The target is a bacterial virulence factor domain-containing protein.

Target sequence: MAEYKILYWKDIPAQIKVFEGRRPISYPLPTIFQEEIDRIAMEQGILDSNKYLEYWHWTERAERNGTAAEVINALVKEFEEKFPNL

Starting antibody Fv, numbered sequentially along each chain: VH: QVQLVQSGAEVKKPGASVKVSCKASGYDFARYVMNWVRQATGQGLEWMGGMVPLIDVTGYAQKFQGRVTMTTNTAISTAYMELSSLRSEDTAVYYCVRKKFGPKPSEWGDEFQPWGQGTLVTVSS VL: QSVLTQPPSASGTPGQRVTISCSGSSSNIGSYYVSWYQQLPGTAPKLLIYSNNKRPSGVPDRFSGSKSGTSASLAIGGLQSEDEADYYCAAFDSRNPLFWVFGGGTRLTVL

Co-folded model of the target and the binder:
């Protein structure tokens, strides 16, 4: 069992944090996710630093079977399947 | 005035850890990226990582993954960088430096200012 | 090994114009803003140019920046003896929202 949470900007994932032992492991998603966040921010005129910052949020902790590496790999694959046109 | 004031010089033995502090004033500490950049004697600048305190997001250069921890105490507007398993090649001046946090397509997010005064960390036997 | 490549040194005489190059790739300079830093001996770096070509308050207009493709350039017109310093470019790299790279630095000597 590994606990994890996801960093989103609006509904676009950017980073996975996995809790295994004392120190969490932070794993940034492939760069195309950040590129999409930037594209949408520009398209929607979200150029003010305070407003941009307000859309960043972590999910609540969740659990999944597997090691930290297995959980990260599964989540990345699931996000890539959910956002296939990136 | 926006200021960053760092803790004093440190002398450490190989294998030890060091924790450098950076006290900020004059701006909304939690909403800006606090970055750490080091410079070995006679060498260039090396970005180590950064953190946005308000949302607890960090990014570390791959070279330092597993050895560096960046934390903050927002109540006293102070950032910390801890580097573990020190080696002689970690001897450097360590700077904290502020940057705005925002999307890339516009005029923000690329100016590192102000810089702290630097903290010399010497790693020797 | 620096991701952004700068010449290790440059030189000029007072009154001349000197340029310092910074070469990167499409993942950094090609897609994102470039900033420049001046470091006088024994001091912390100081922001000189941001967003490719903008000067912060207090930086003389003889300092200018430009960007073309995957390369950037810092120009110093009317060179003065106090311009003798190390100069660094910096840019975002597209790996995550916080990742940054600096050039290896250029030592400018005023003859």
């Amino acid at each position: 069992m590994a606990e994890y949470k996801i960093l989103y900007w609006k509904d676009i994932p950017a980073q996975i944090k996995v809790f295994e032992g004392r120190r969490p492991i932070s794993y940034p998603l492939p760069t195309i996710f950040q590129e999409e966040i930037d594209r949408i921010a520009m398209e929607q005129g979200i150029l003010d630093s305070n407003k941009y910052l307000e859309y960043w949020h972590w999910t609540e902790r969740a659990e999944r079977n597997g090691t930290a590496a297995e959980v990260i790999n599964a989540l990345v694959k699931e996000f890539e399947e959910k956002f296939p046109n990136l | 005035q926006v200021q960053l004031v760092q803790s004093g010089a440190e002398v450490k033995k190989p294998g030890a850890s060091v924790k450098v502090s950076c006290k900020a004033s004059g701006y909304d500490f939690a909403r800006y990226v606090m970055n750490w950049v080091r410079q070995a004697t006679g060498q260039g600048l090396e970005w180590m990582g950064g953190m946005v305190p308000l949302i607890d997001v960090t990014g570390y250069a791959q070279k330092f993954q597993g050895r560096v921890t960046m934390t903050t105490n927002t109540a006293i507007s102070t950032a910390y960088m801890e580097l573990s398993s020190l080696r002689s090649e970690d001897t450097a001046v360590y700077y904290c430096v502020r940057k705005k946090f925002g999307p890339k397509p516009s005029e923000w997010g690329d100016e590192f200012q102000p810089w702290g005064q630097g903290t010399l960390v010497t790693v020797s036997s | 090994q620096s991701v952004l490549t700068q010449p290790p040194s440059a030189s000029g005489t007072p009154g001349q114009r000197v340029t310092i190059s910074c070469s990167g790739s499409s993942s950094n300079i090609g897609s994102y803003y470039v900033s420049w830093y001046q470091q006088l001996p024994g001091t912390a770096p100081k922001l000189l140019i941001y967003s490719n070509n903008k000067r912060p308050s207090g930086v003389p207009d003889r300092f200018s920046g430009s960007k073309s493709g995957t390369s950037a350039s810092l120009a110093i017109g009317g060179l003065q003896s106090e311009d003798e310093a190390d100069y660094y470019c910096a840019a975002f790299d597209s790996r995550n929202p916080l990742f940054w790279v600096f050039g290896g630095g250029t030592r400018l000597t005023v003859l």

Every structure and outcome here comes from computational prediction, and none has been confirmed by experiment.

Q: What happens on changing heavy-chain arginine 31 to glycine and serine 106 to glutamate?

A: The variant is a far poorer predicted binder than the starting design, which remains the incumbent. Arg31, in CDR-H1, originally rests against target Leu53, while Ser106, in CDR-H3, has no consistent partner. The variant cannot be placed reliably on the target, so its contacts are unknown, and either substitution could be responsible.

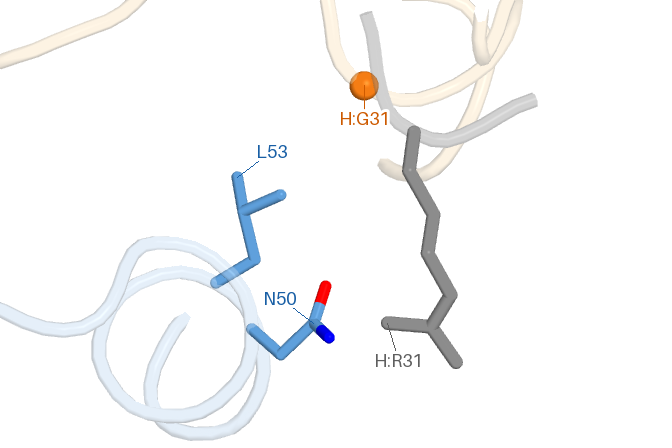
Heavy-chain arginine 31 to glycine beside target Asn50 and Leu53, with the old side chain gray, the new one orange and target residues blue. These views use one predicted model apiece and draw its polar contacts as dashes; the discussion ignores those that don't recur across predictions.

Q: What about heavy-chain serine 106 to alanine?

A: The modelled interface improves, and this variant becomes the incumbent. Where serine makes no lasting contact, alanine lies against target Met42. A small nonpolar group plausibly suits the hydrophobic methionine better than a hydroxyl does, enough to outweigh the lost contact between heavy-chain Trp108 and target Leu47.

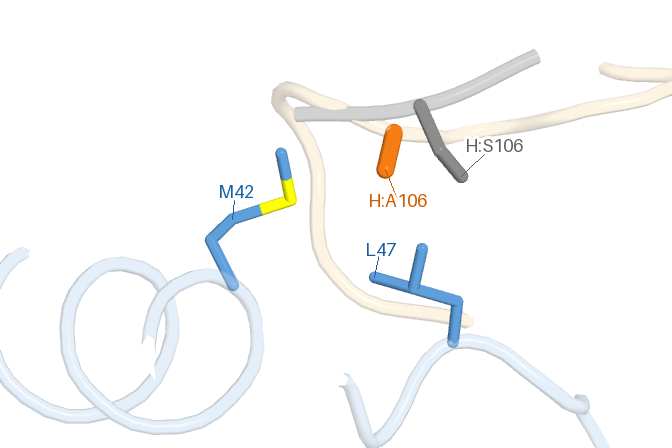
Heavy-chain serine 106 to alanine, with target Met42 and Leu47.

Q: How does heavy-chain glycine 102 to isoleucine fare?

A: It is predicted to be severely damaging and is dropped. Gly102 only grazes target Tyr52, yet with isoleucine no dependable binding arrangement emerges. CDR-H3 may lack room for a branched side chain here, or may need a backbone shape that glycine adopts more easily.

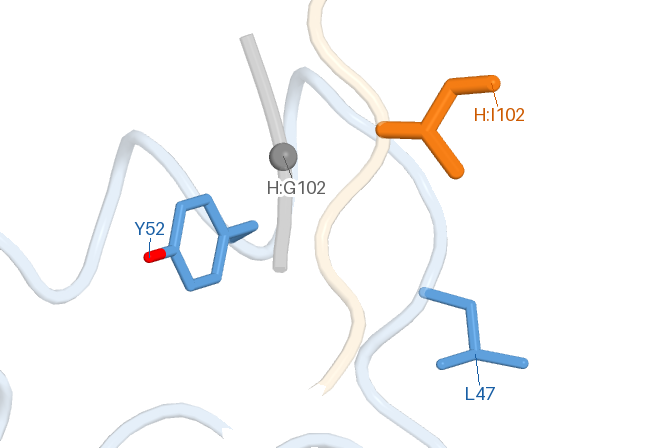
Heavy-chain glycine 102 to isoleucine, overlaid on the earlier design's pose, with target Leu47 and Tyr52.

Q: What does heavy-chain aspartate 56 to serine do?

A: It is predicted to diminish binding greatly, so the incumbent stands. Asp56, in CDR-H2, forms a salt bridge with target Lys17, whereas serine merely brushes target Lys17 and Trp58. The likely cost is the missing negative charge, which a neutral hydroxyl cannot supply.

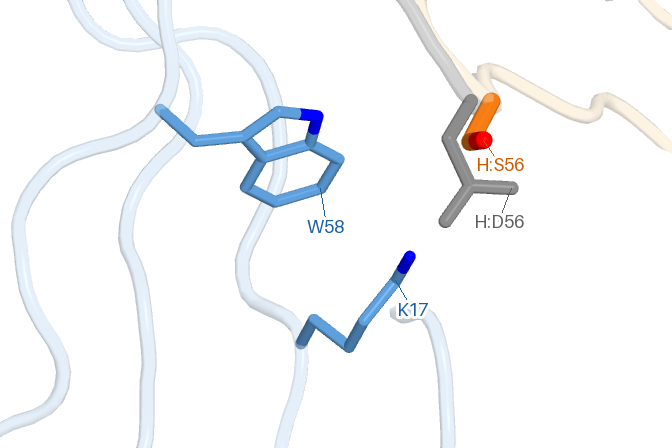
Heavy-chain aspartate 56 to serine, with target Lys17 and Trp58.

Q: What comes of pairing heavy-chain glycine 102 to histidine with proline 105 to arginine?

A: The pair is strongly disfavored by the calculation and is set aside. In the incumbent, Gly102 skims target Tyr52 and Pro105 sits against target Asp38 and Met42, but the variant's position on the target is too uncertain to assign contacts. The resemblance to the isoleucine variant casts suspicion on position 102, although the two substitutions are not separated here.

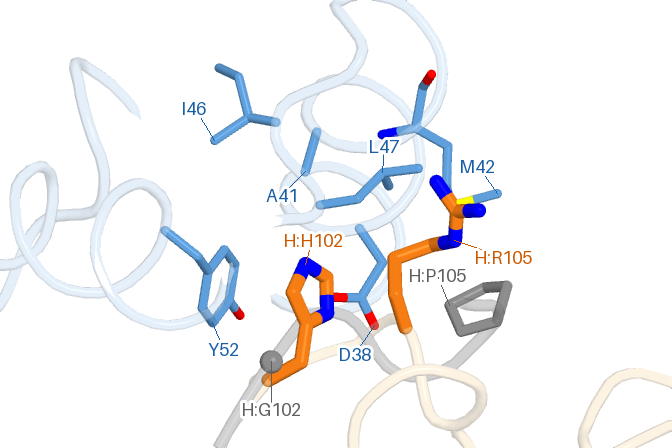
Heavy-chain glycine 102 to histidine and proline 105 to arginine, overlaid on the earlier design's pose, with target residues including Asp38, Met42 and Tyr52.

Q: And heavy-chain valine 52 to leucine with proline 103 to glycine?

A: The modelled interface deteriorates, and neither is kept. In CDR-H2, valine and leucine both make only glancing contact with target Leu53. Pro103, however, nestles against target Asp38, Ala41 and Tyr52, and glycine holds none of these contacts.

The antibody also shifts. Heavy-chain Ile55 leaves target Leu53, heavy-chain Pro105 leaves target Asp38, and heavy-chain Phe101 loses its backbone hydrogen bond to target Ser49. New contacts from heavy-chain Lys104 and light-chain Tyr32 and Arg95 do not make up the difference. Losing proline's ring and stiffness is a plausible cause, though the leucine may contribute.

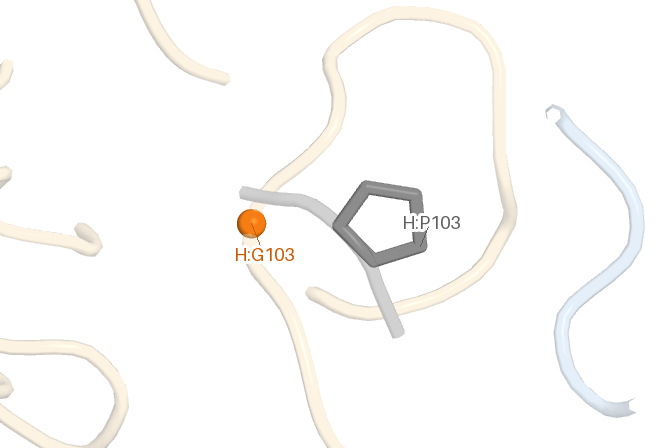
Heavy-chain proline 103 to glycine, with the earlier binder overlaid on the new pose.

Q: What is the effect of heavy-chain proline 105 to arginine with glutamate 107 to proline?

A: This variant is a better predicted binder and becomes the incumbent. Arg105 preserves proline's packing against target Met42 and turns a simple contact with target Asp38 into a salt bridge, a good match for a long side chain with a charged tip. Position 107 has no steady partner before or after, though proline could shape the loop.

Nearby, heavy-chain Pro103 and Trp108 gain contacts with target Met42 and Ser49, respectively, and heavy-chain Lys104 gains a backbone hydrogen bond to target Asp38. The credit belongs to the pair, but the result further implicates histidine 102 in the earlier Arg105 variant.

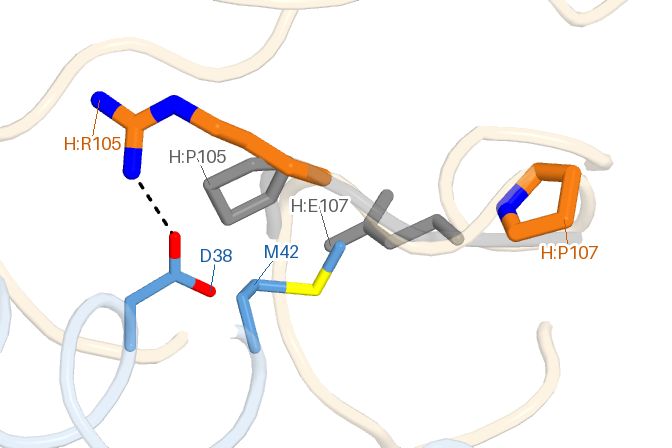
Heavy-chain proline 105 to arginine and glutamate 107 to proline, with target Asp38 and Met42.

Q: How do light-chain serine 31 to glycine and proline 97 to phenylalanine fare together?

A: They are predicted to boost binding, and both join the incumbent. Position 31, in CDR-L1, makes no consistent contact with either residue. In CDR-L3, Pro97 lies against target Gln34, while Phe97 reaches target Ala14 and Pro28, nonpolar partners suited to an aromatic ring. Target Gln34 now makes backbone hydrogen bonds with light-chain Asn96 and Leu98. Removing proline may let the loop settle differently, though a contribution from Gly31 cannot be excluded.

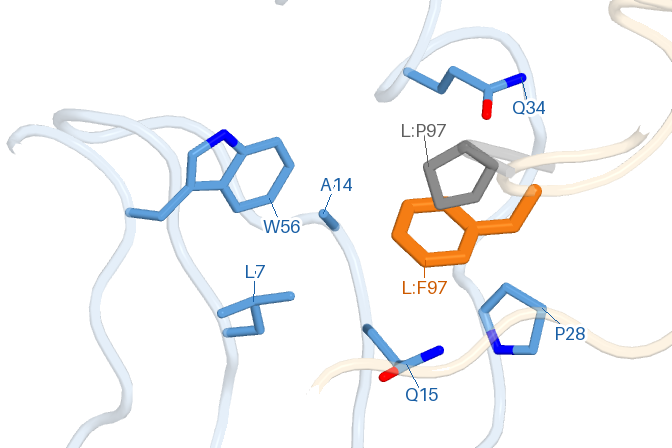
Light-chain proline 97 to phenylalanine, with target residues including Ala14, Pro28 and Gln34.

Q: What follows from heavy-chain lysine 104 to phenylalanine?

A: It is predicted to be tolerated without clear benefit, so lysine stays. The backbone hydrogen bond to target Asp38 persists, and the ring adds packing against target Gln34 and Asp38. The contacts do not explain why this extra packing brings no gain.

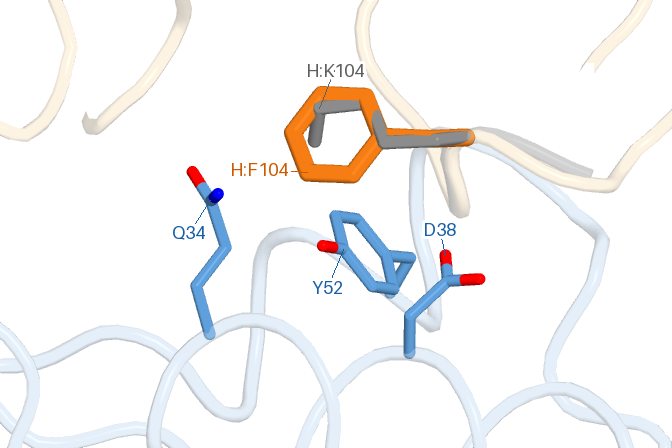
Heavy-chain lysine 104 to phenylalanine, with target Gln34, Asp38 and Tyr52.

Q: What about heavy-chain arginine 31 to lysine?

A: The variant is about as good a predicted binder as the incumbent, which is retained. Like arginine, lysine hydrogen-bonds to target Asn50 and leans on target Leu53, suggesting that one long, positive side chain can stand in for the other. An added hydrogen bond from light-chain Ser94 to target Glu35 brings no evident advantage.

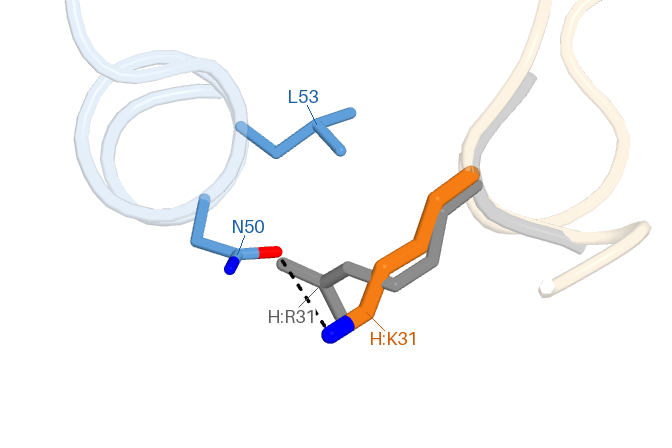
Heavy-chain arginine 31 to lysine, with target Asn50 and Leu53.

Q: What does heavy-chain leucine 54 to glutamate do?

A: It is neither favored nor disfavored by the calculation, and leucine stays. Leucine's packing against target Leu53 dwindles to a faint touch with glutamate, and heavy-chain framework residue Thr69 loses its hydrogen bond to target Arg23. Neither contact appears to carry much weight.

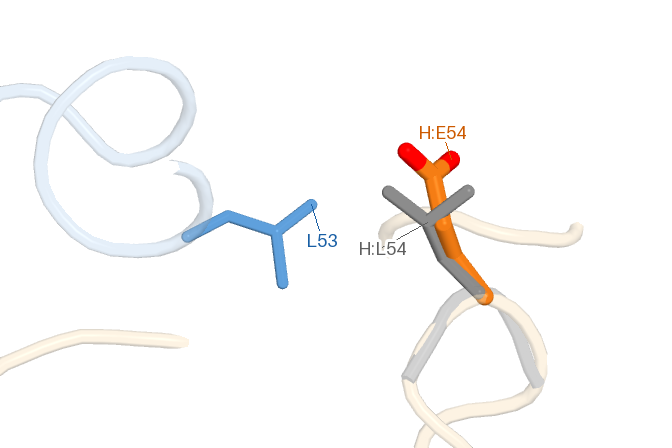
Heavy-chain leucine 54 to glutamate, with target Leu53.

Q: What happens when heavy-chain arginine 31 to phenylalanine accompanies light-chain tyrosine 32 to lysine?

A: The modelled interface deteriorates sharply, and both are discarded. Phe31 lies against target Asn50 and Leu53 but cannot supply arginine's hydrogen bond. Light-chain Tyr32 grazes target Glu35 and Asp38, and lysine grazes only the former. Meanwhile, heavy-chain Trp108 trades target Ser49 for Leu47, light-chain Phe97 trades target Pro28 for Trp56, and light-chain Ser94 loses its backbone hydrogen bond to target Thr31. The lost hydrogen bonds may matter, but neither substitution can be singled out.

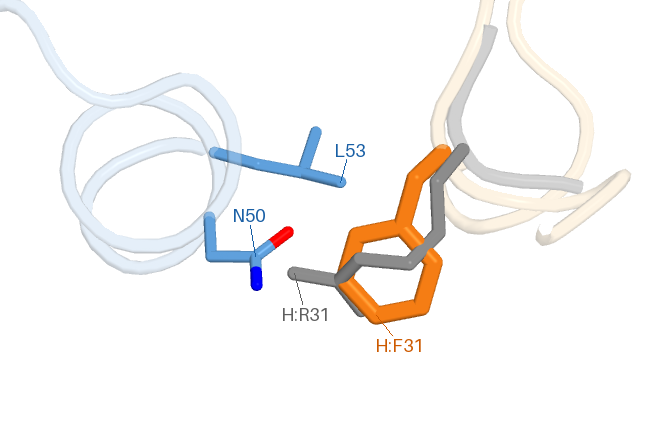
Heavy-chain arginine 31 to phenylalanine, with target Asn50 and Leu53.

Q: And heavy-chain leucine 54 to isoleucine with light-chain leucine 98 to methionine?

A: The pair is predicted to be roughly neutral, leaving the incumbent in place. Ile54 meets target Leu53 as leucine does, and Met98 preserves the backbone hydrogen bond to target Gln34. Both substitutions conserve hydrophobic character, which probably explains why so little changes.

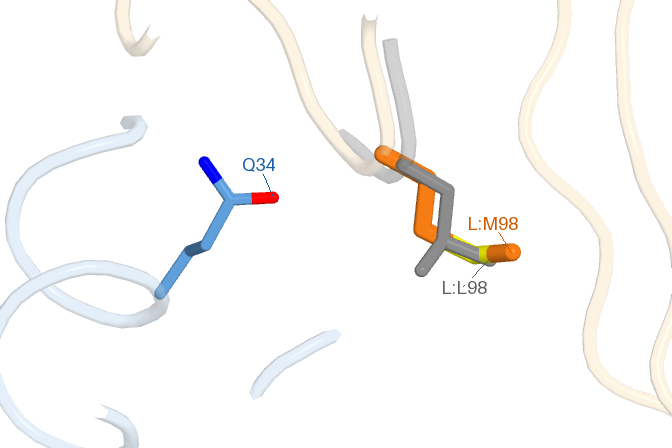
Light-chain leucine 98 to methionine, with target Gln34.

Q: What comes of heavy-chain arginine 31 to aspartate with aspartate 56 to glycine?

A: The variant is a poorer predicted binder and is not carried forward. Asp31 still touches target Leu53 but lacks the hydrogen bond to target Asn50. Gly56 gives up both the salt bridge and the backbone hydrogen bond to target Lys17, keeping only marginal contact with it and target Trp58. This fits the earlier loss with serine at 56, although the contacts do not explain why the penalty is smaller here.

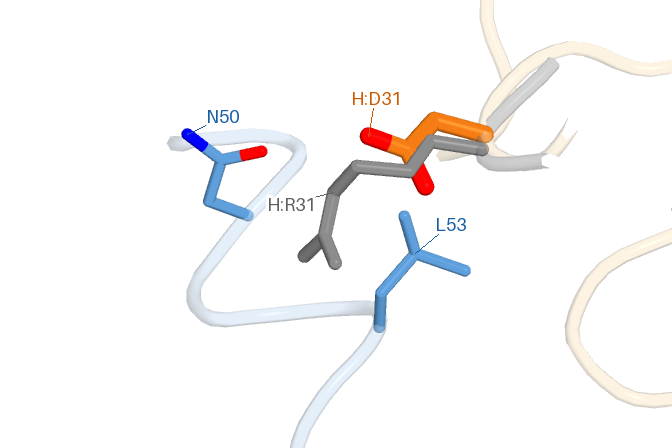
Heavy-chain arginine 31 to aspartate, with target Asn50 and Leu53.

Q: How does heavy-chain lysine 104 to serine fare?

A: The modelled interface holds about level, and the incumbent stands. Serine retains the backbone hydrogen bond to target Asp38 and adds another hydrogen bond to the same residue. With lysine, phenylalanine and serine faring alike, this position seems to contribute mainly through its backbone.

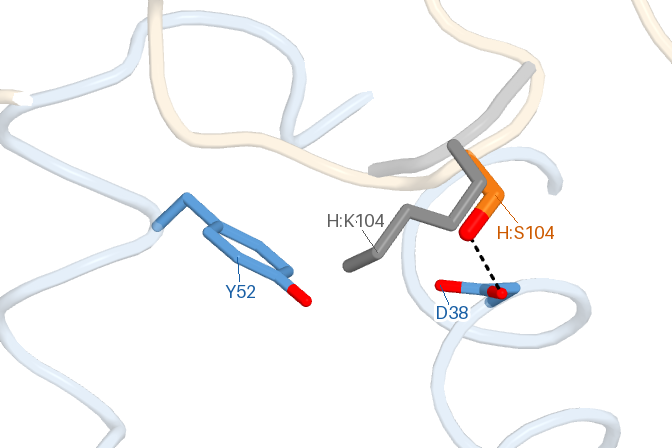
Heavy-chain lysine 104 to serine, with target Asp38 and Tyr52.

Q: Which design comes out best overall?

A: It combines heavy-chain proline 105 to arginine, serine 106 to alanine and glutamate 107 to proline with light-chain serine 31 to glycine and proline 97 to phenylalanine. It is a far better predicted binder than the starting design, and its interface is modelled with confidence.

Final sequence: VH: QVQLVQSGAEVKKPGASVKVSCKASGYDFARYVMNWVRQATGQGLEWMGGMVPLIDVTGYAQKFQGRVTMTTNTAISTAYMELSSLRSEDTAVYYCVRKKFGPKRAPWGDEFQPWGQGTLVTVSS VL: QSVLTQPPSASGTPGQRVTISCSGSSSNIGGYYVSWYQQLPGTAPKLLIYSNNKRPSGVPDRFSGSKSGTSASLAIGGLQSEDEADYYCAAFDSRNFLFWVFGGGTRLTVL

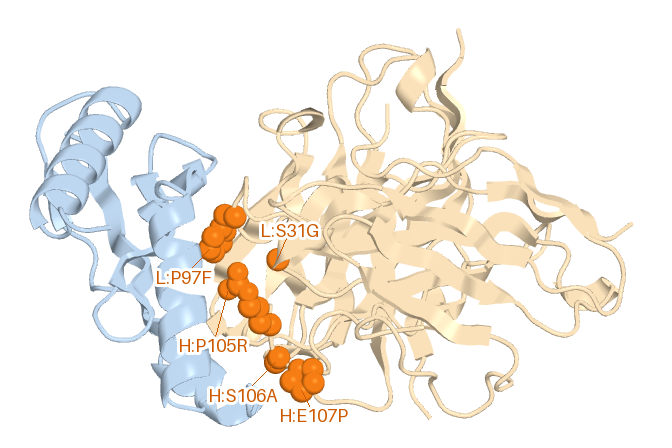
The whole final complex, with the target pale blue, the binder pale orange and side chains that differ from the start as orange spheres.

Q: What does this target want from a binder?

A: The predictions favor complementary charges set among nonpolar contacts. The clearest case is heavy-chain Asp56 opposite target Lys17. They also favor small, nonpolar alanine at heavy-chain 106, and heavy-chain Arg105, alongside Pro107, against target Asp38 and Met42. Heavy-chain 31 does well as arginine or lysine, reaching target Asn50 and Leu53. In the light chain, aromatic Phe97, introduced with Gly31, is favored against target Ala14 and Pro28, while its neighbors make backbone hydrogen bonds to target Gln34.

Heavy-chain Ile55 and Phe101 cover target Leu53 and Trp56 in both the starting and final models, though no variant tests them. Heavy-chain 54 and 104 accept quite different side chains. The predictions argue against adding bulk at heavy-chain Gly102 or removing the charge of heavy-chain Asp56. Less certainly, since the evidence comes from paired substitutions, they also favor keeping the ring of heavy-chain Pro103 and the hydrogen bond from heavy-chain 31 to target Asn50.